# Antibody variants against a phage head-tail adapter protein

The target is a phage head-tail adapter protein: MINAGDYNKKISIYQIEEKEDNDGFIAKKKVIVLEAFSKIKTTKGYTLIANGSDFEKAYTNFTIRYSKKVEEAYYNSDRNVYVEYKDKIYTIEYLNNIDEANIELEMQCKRVTK

The starting antibody Fv, with its heavy (H:) and light (L:) chains each numbered sequentially: VH: QVQLQESGPGLVKPSETLSLTCTVSGFSIDLQSSHWVRQAPGKGLEWLGVIDPSGDTNYNTPFTSRLTISVDTSKNQFSLKLSSVTAADTAVYYCARGNPRKLSHWGQGTLVTVSS VL: EIVLTQSPDFQSVTPKEKVTITCRASQSVGRELHWYQQKPDQSPKLLIKHISVLSSGIPSRFSGSGSGTDFTLTINSLEAEDAATYYCQQGLGLPLTFGQGTKLEIK

This is the structural model for those sequences.
């Protein structure tokens, strides 16, 4: 199922849990869902004018082999599912099980600017 | 436990700006999307818009010229401003949180009446 | 804009009966179909997400099914506390849209 020439970009797929600690403060914890190799396709829509430029949102599709963990994180949780690629962070806006075949998951992601 | 609470004036005059704040506790607003929904008396639910963790907004089409949703992460609050209101804007206003496409937790709602 | 049409608008039901509410979308919404429960004088509450996944704390008598454009909420054995208005919501397209609601009352 994996063609190494097609899936060569390392990504981390995770969620953030919050728990109230003993002092009543909110603690955040990164919880890894999956670390995987991905195909990446960035959608166009980008006009850059830094410090006086217009920015458009970039949508990026990450495609991985099928993972039940990722599917469950997306469908069963109320939390955002994040993808990190290098130092860039994205949220999954739409998950597509391509042809419902349980072979590949396409994650349509929006860049989180930080 | 996540809690959301709407606050703001319950009475707004026509042509003025309706302004509401949602205070969130038990969860950081920078981790999920923040929504506003309203319900006119005796009517169904109407989605107004969303602001996501990146600060991007999406507004329902009838409101694109009048609606502003903003966030104050230091106070764990997000807000609604709806300009040029009329009696048709009388409704219970709910804040809610979730992902950009689903509203998992809702506030209690606050009635805003637009009247002279 | 994706229009959701619920049926029926209103239903008066006997406790312990099975209740079925339908939601039809004007175009396919994939798995992005959610159900909310709004009891009288309360805010809506997420009941079922992604067609069939029960939200936390929701009793197992609730279930959801369907695909594409046709979806069903089922209450297997109605309890008195289930008297409420039920809304479907699609999350595939912006703007997000709700069905017009189905009000359930107890006979």
């Amino acid at each position: 199922m994996i063609n190494a020439g097609d899936y060569n970009k390392k990504i981390s797929i995770y969620q953030i849990e919050e728990k109230e600690d003993n002092d009543g403060f909110i603690a955040k914890k990164k919880v890894i869902v999956l670390e995987a190799f991905s195909k990446i396709k960035t959608t166009k829509g980008y006009t850059l004018i830094a410090n006086g430029s217009d920015f458009e949102k970039a949508y990026t599709n990450f495609t991985i082999r099928y993972s039940k963990k990722v599917e469950e994180a997306y469908y069963n949780s109320d939390r955002n599912v994040y993808v990190e690629y290098k130092d860039k962070i994205y949220t999954i806006e739409y998950l597509n099980n391509i042809d419902e075949a349980n072979i590949e998951l396409e994650m349509q992601c929006k860049r989180v600017t930080k | 436990q996540v809690q959301l609470q709407e606050s703001g004036p319950g009475l707004v005059k026509p042509s003025e700006t309706l302004s509401l704040t949602c205070t969130v506790s038990g969860f950081s607003i920078d981790l999920q999307s923040s929504h506003w929904v309203r319900q006119a008396p005796g009517k169904g639910l109407e989605w107004l818009g969303v602001i996501d963790p990146s600060g991007d907004t999406n507004y329902n089409t009838p409101f694109t010229s009048r609606l502003t949703i903003s966030v104050d992460t230091s106070k764990n609050q997000f807000s609604l401003k709806l300009s040029s209101v009329t009696a048709a804007d009388t409704a219970v206003y709910y804040c809610a949180r979730g992902n950009p496409r689903k509203l998992s937790h809702w506030g209690q709602g606050t009635l805003v009446t637009v009247s002279s | 804009e994706i229009v959701l049409t619920q049926s029926p608008d209103f239903q008066s039901v006997t406790p312990k009966e099975k209740v079925t509410i339908t939601c039809r979308a004007s175009q396919s919404v994939g798995r992005e179909l959610h159900w909310y429960q709004q009891k009288p004088d309360q805010s809506p509450k997420l009941l079922i997400k992604h067609i069939s996944v029960l939200s936390s704390g929701i009793p197992s008598r609730f279930s959801g099914s369907g695909s594409g454009t046709d979806f069903t909420l089922t209450i297997n054995s109605l309890e008195a506390e289930d008297a409420a208005t039920y809304y479907c919501q699609q999350g595939l397209g912006l703007p997000l849209t709700f069905g017009q609601g189905t009000k359930l009352e107890i006979k």

All structures and binding changes here are computer predictions, not laboratory observations.

## The light-chain framework and CDR-H1

What does the framework edit L:K49R do?

The mutant scores about level with the starting design, which remains the parent sequence. Both side chains form a salt bridge with target D78 and a hydrogen bond to the target N76 backbone. Arginine also reaches target S77, but the antibody shifts, and H:Q32 and H:K102 lose their links to D78. The gains and losses may cancel.

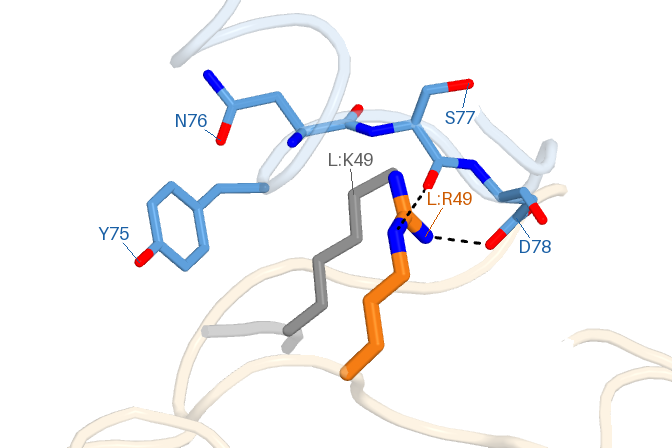
L:K49R beside target N76, S77 and D78, with the old side chain gray, the new one orange and target residues blue. Only one of the repeated predictions is pictured each time, with dashes for its possible hydrogen bonds; only those that persist from model to model count as bonds in the text.

How does H:L31W, a larger side chain in CDR-H1, fare?

It is about as likely to bind, by the model, and leucine stays. Leucine lies against target I16, E18 and K28. Tryptophan keeps I16 but trades the others for Y82 and I89, while the antibody repositions and H:D30 loses its salt bridge to target K28. The extra bulk seems only to relocate contacts.

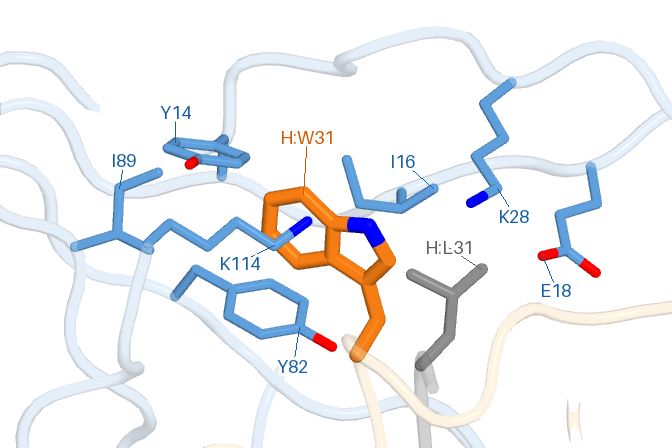
H:L31W among target I16, E18, K28, Y82 and I89.

## CDR-H3 and the margins of the interface

What follows from H:P100N in CDR-H3?

This mutant is a better predicted binder and becomes the parent sequence. Proline only grazes target N80 and E93, whereas asparagine rests against E93 and hydrogen-bonds to it. An amide offers the carboxylate a donor that proline lacks, which may be what helps in this background.

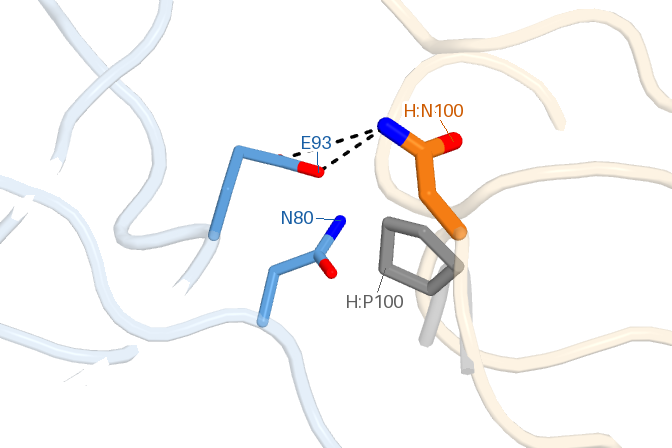
H:P100N with target N80 and E93.

Does H:G26V in CDR-H1 make a difference?

Yes, the mutant is expected to be a weaker binder, so glycine stays. Glycine skims target E18 and I26, and valine skims only I26. Contacts explain little here, as H:R101 even gains some with target E93 and Y94. The loop may need a backbone shape that a branched residue adopts poorly.

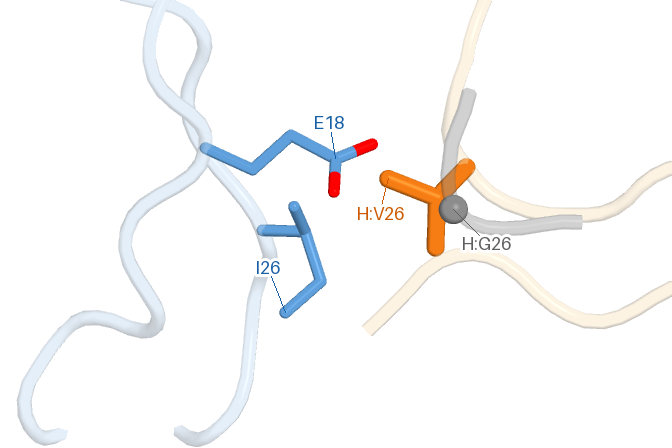
H:G26V near target E18 and I26, with the old binder overlaid on the new pose.

What about L:G93S in CDR-L3?

It scores below the parent sequence and is dropped. Glycine has a faint contact with target N51, and serine has no lasting contact at all. So small a loss hardly explains the result, and glycine's flexibility may again matter.

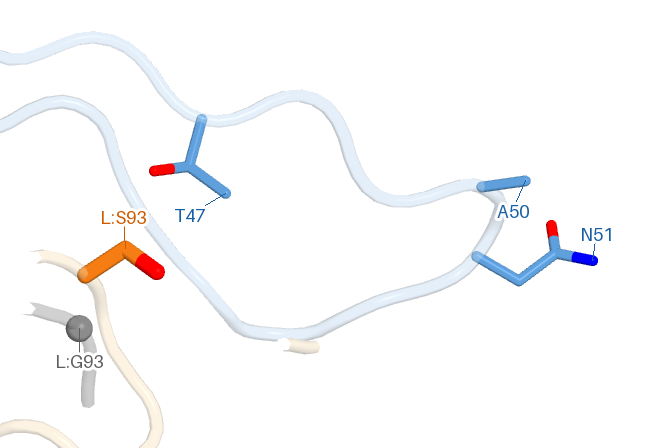
L:G93S near target T47, A50 and N51.

How does L:P95Q, in the same loop, compare?

By the model it is less likely to bind, and proline is retained. Neither residue holds a contact with the target, but L:E32 loses its packing against target Y94, as does L:H50 against target Y74. Proline's rigid ring may help position the surrounding light-chain loops.

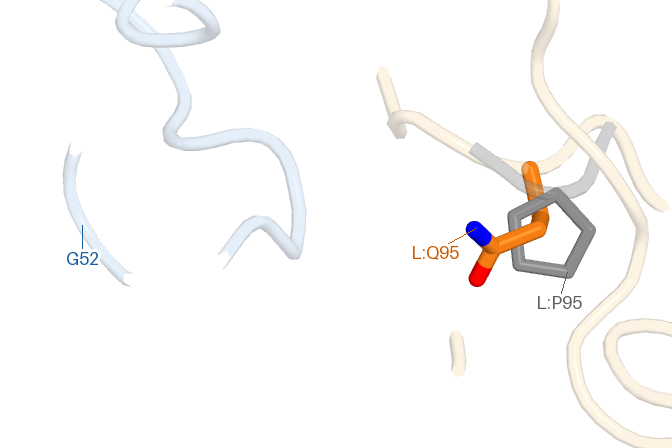
L:P95Q with target G52.

## CDR-H1 and the light-chain loops

What happens when H:L31N puts a polar residue in CDR-H1?

Predicted binding is about unchanged, and the parent sequence keeps leucine. Asparagine still touches target I16 and preserves the backbone hydrogen bond to target Y82. Packing against target E18 and K28 gives way to a hydrogen bond with E18. With tryptophan also tolerated, this position appears undemanding.

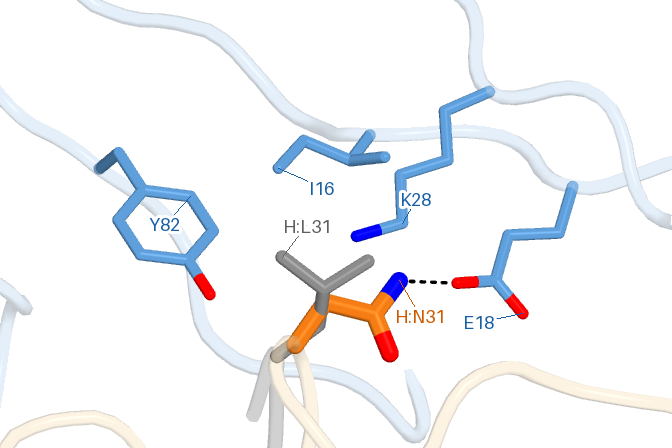
H:L31N with target I16, E18, K28 and Y82.

Does the extra carbon of L:V53I in CDR-L2 matter?

It does: the mutant is expected to be a stronger binder, and the edit is carried forward. Valine sits against target N76, while isoleucine meets target Y75, whose aromatic ring is plausibly a better partner for a hydrocarbon. Elsewhere, H:S54 gains contact with target V112 and H:Q32 loses its hydrogen bond to the target D78 backbone.

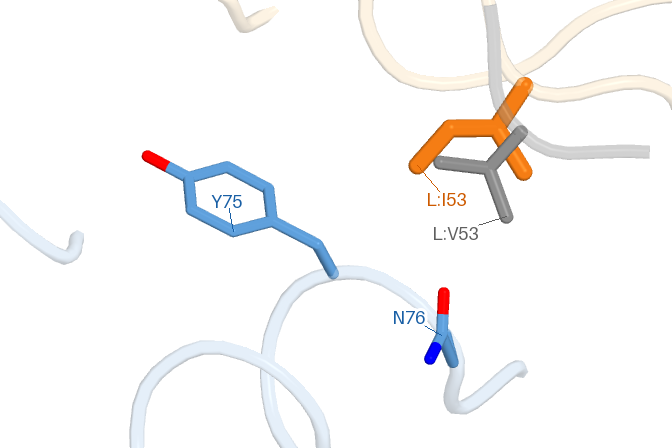
L:V53I beside target Y75 and N76.

Where does L:E32W in CDR-L1 rank?

It scores below the parent sequence, so glutamate stays. Tryptophan keeps a hydrogen bond to target Y74 and packing with Y74 and Y94, and adds target L95. However, L:H50 comes away from Y74, and H:N99 loses a backbone hydrogen bond with target D78. Accommodating the large ring may cost more than its added contact returns.

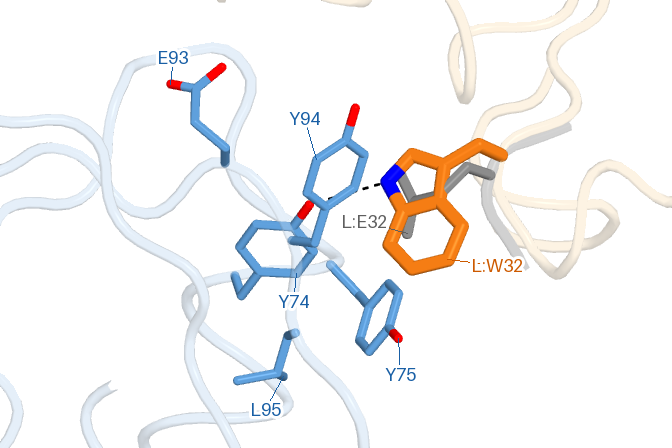
L:E32W with target Y74, Y94 and L95.

## CDR-H3 and CDR-H2

What is the effect of H:R101I in CDR-H3?

The result is a poorer predicted binder, and the edit is discarded. Arginine forms salt bridges with target D54 and E93. Isoleucine can make neither and leans on target Y94 instead, while the antibody shifts and contacts around target D78 to N80 rearrange. This acidic patch appears to prefer a long, positive side chain.

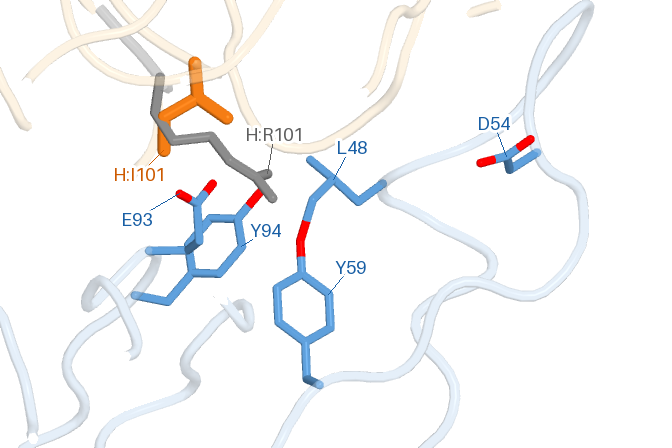
H:R101I with target D54, Y59, E93 and Y94.

And H:P53I in CDR-H2?

This mutant is more likely to bind, by the model, and takes over as the parent sequence. Proline scarcely reaches target N80 and Y82, whereas isoleucine settles against Y82 and V112, probably covering their nonpolar surfaces better. New hydrogen bonds may contribute too, including H:S28 to target E18 and H:S54 to the target T113 backbone.

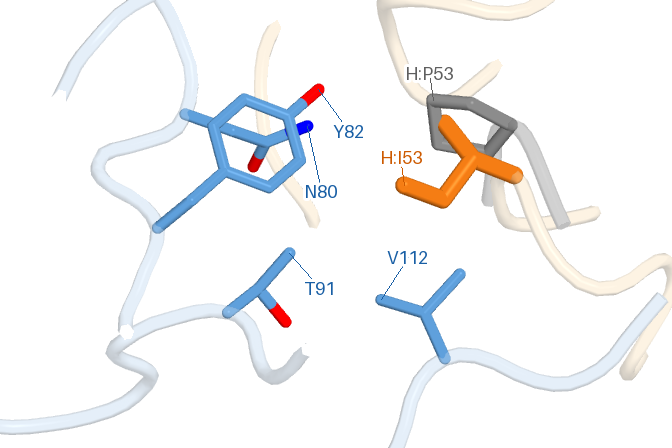
H:P53I among target N80, Y82, T91 and V112.

Does shortening a CDR-H3 side chain with H:N99S change anything?

The mutant scores about the same, and asparagine remains. Asparagine only brushes target D78 and N80, and serine brushes N80 alone, so little seems at stake. H:N58 loses contact with target F55 and H:K102 loses its hydrogen bond to target S77, without evident cost.

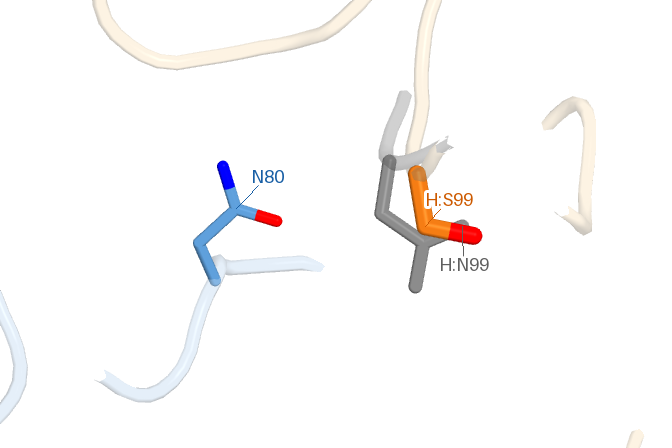
H:N99S beside target N80.

What comes of H:S54N in CDR-H2?

It is expected to bind about as well as the parent sequence, which keeps serine. Serine already hydrogen-bonds to the target T113 backbone. Asparagine spreads its contacts from target R111 to K114, while H:I53 loses its packing with target Y82. Hydrogen bonds to this terminal stretch may do little more than replace bonds to water.

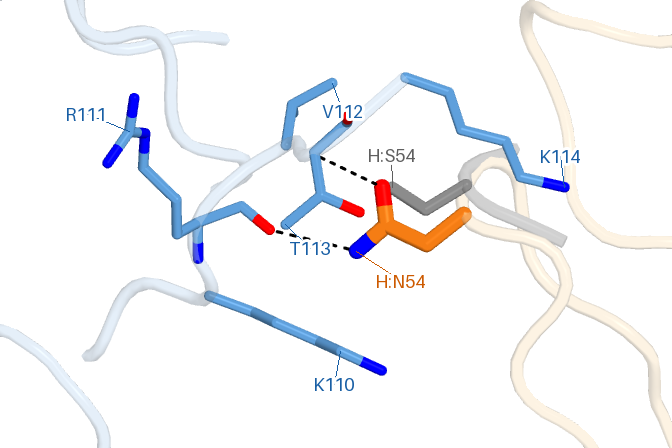
H:S54N alongside target K110 to K114.

What if H:N100P returns proline to CDR-H3?

The mutant is a comparable predicted binder, and asparagine stays. The hydrogen bond to target E93 disappears, as do the contacts of H:N58 with target F55 and H:K102 with target S77. These losses do not explain the tie. Asparagine's earlier advantage may depend on context, since the parent sequence now carries L:I53 and H:I53.

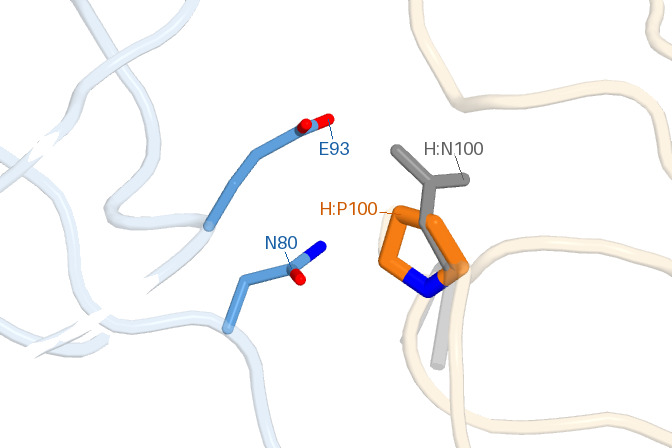
H:N100P with target N80 and E93.

## CDR-H1 and CDR-L1

How does the design respond to H:Q32D in CDR-H1?

The mutant scores above the parent sequence and replaces it. Glutamine's hydrogen bond to the target D78 backbone is exchanged for a salt bridge between aspartate and target R79, and that charge pairing is a likely reason. H:D56 also gains a salt bridge with target K57, although H:I53 parts from target Y82.

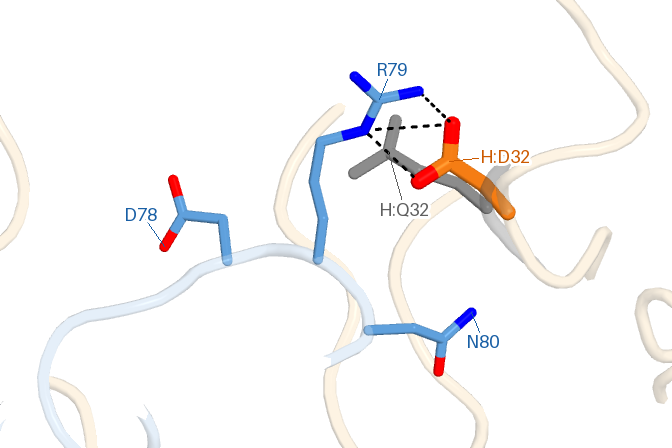
H:Q32D beside target D78, R79 and N80.

What does removing a charge from CDR-L1 with L:R31I do?

It gives a poorer predicted binder, so arginine is kept. Arginine rests against target Y75, while isoleucine touches Y74, Y75 and Y94 and bonds to Y94 through its backbone. Across the interface, however, H:S54, H:D56 and H:N58 lose contacts with target T113, K110 and D54, respectively. The local gain may come at the heavy chain's expense.

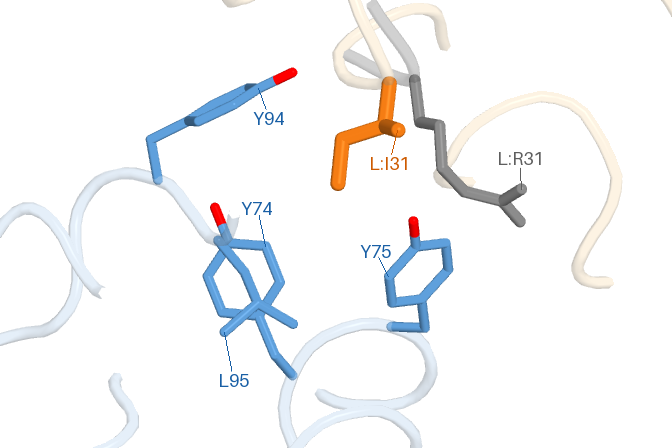
L:R31I with target Y74, Y75, Y94 and L95.

## The interface as a whole

The best design combines H:Q32D/H:P53I/H:P100N/L:V53I. It is a far better predicted binder than the start, and its interface is modelled with confidence.

Its sequence is: VH: QVQLQESGPGLVKPSETLSLTCTVSGFSIDLDSSHWVRQAPGKGLEWLGVIDISGDTNYNTPFTSRLTISVDTSKNQFSLKLSSVTAADTAVYYCARGNNRKLSHWGQGTLVTVSS VL: EIVLTQSPDFQSVTPKEKVTITCRASQSVGRELHWYQQKPDQSPKLLIKHISILSSGIPSRFSGSGSGTDFTLTINSLEAEDAATYYCQQGLGLPLTFGQGTKLEIK

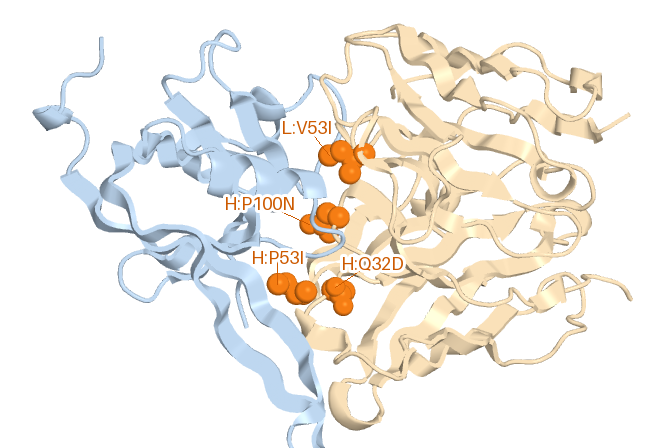
The final complex, with the target pale blue, the binder pale orange and the side chains that differ from the start as orange spheres.

What does this target want from a binder?

The predictions favor matched charges. Positive H:R101 sits between target D54 and E93, and negative H:D32 faces target R79. Further salt bridges join H:D30 to target K28, H:D52 and H:D56 to target K110, and L:K49, where arginine serves about equally, to target D78. A hydrogen-bond donor at H:100 suits target E93, though its benefit varies with the background.

They also favor medium-sized hydrophobic side chains at two spots, H:I53 against target V112 and L:I53 against target Y75. Positions H:31, H:54 and H:99 tolerate the alternatives tried.

By the model, the things to avoid are hydrophobic replacements for H:R101, L:R31 and L:E32, even when they add local packing, and changes to H:G26, L:G93 and L:P95, which may shape their loops while making little or no contact with the target.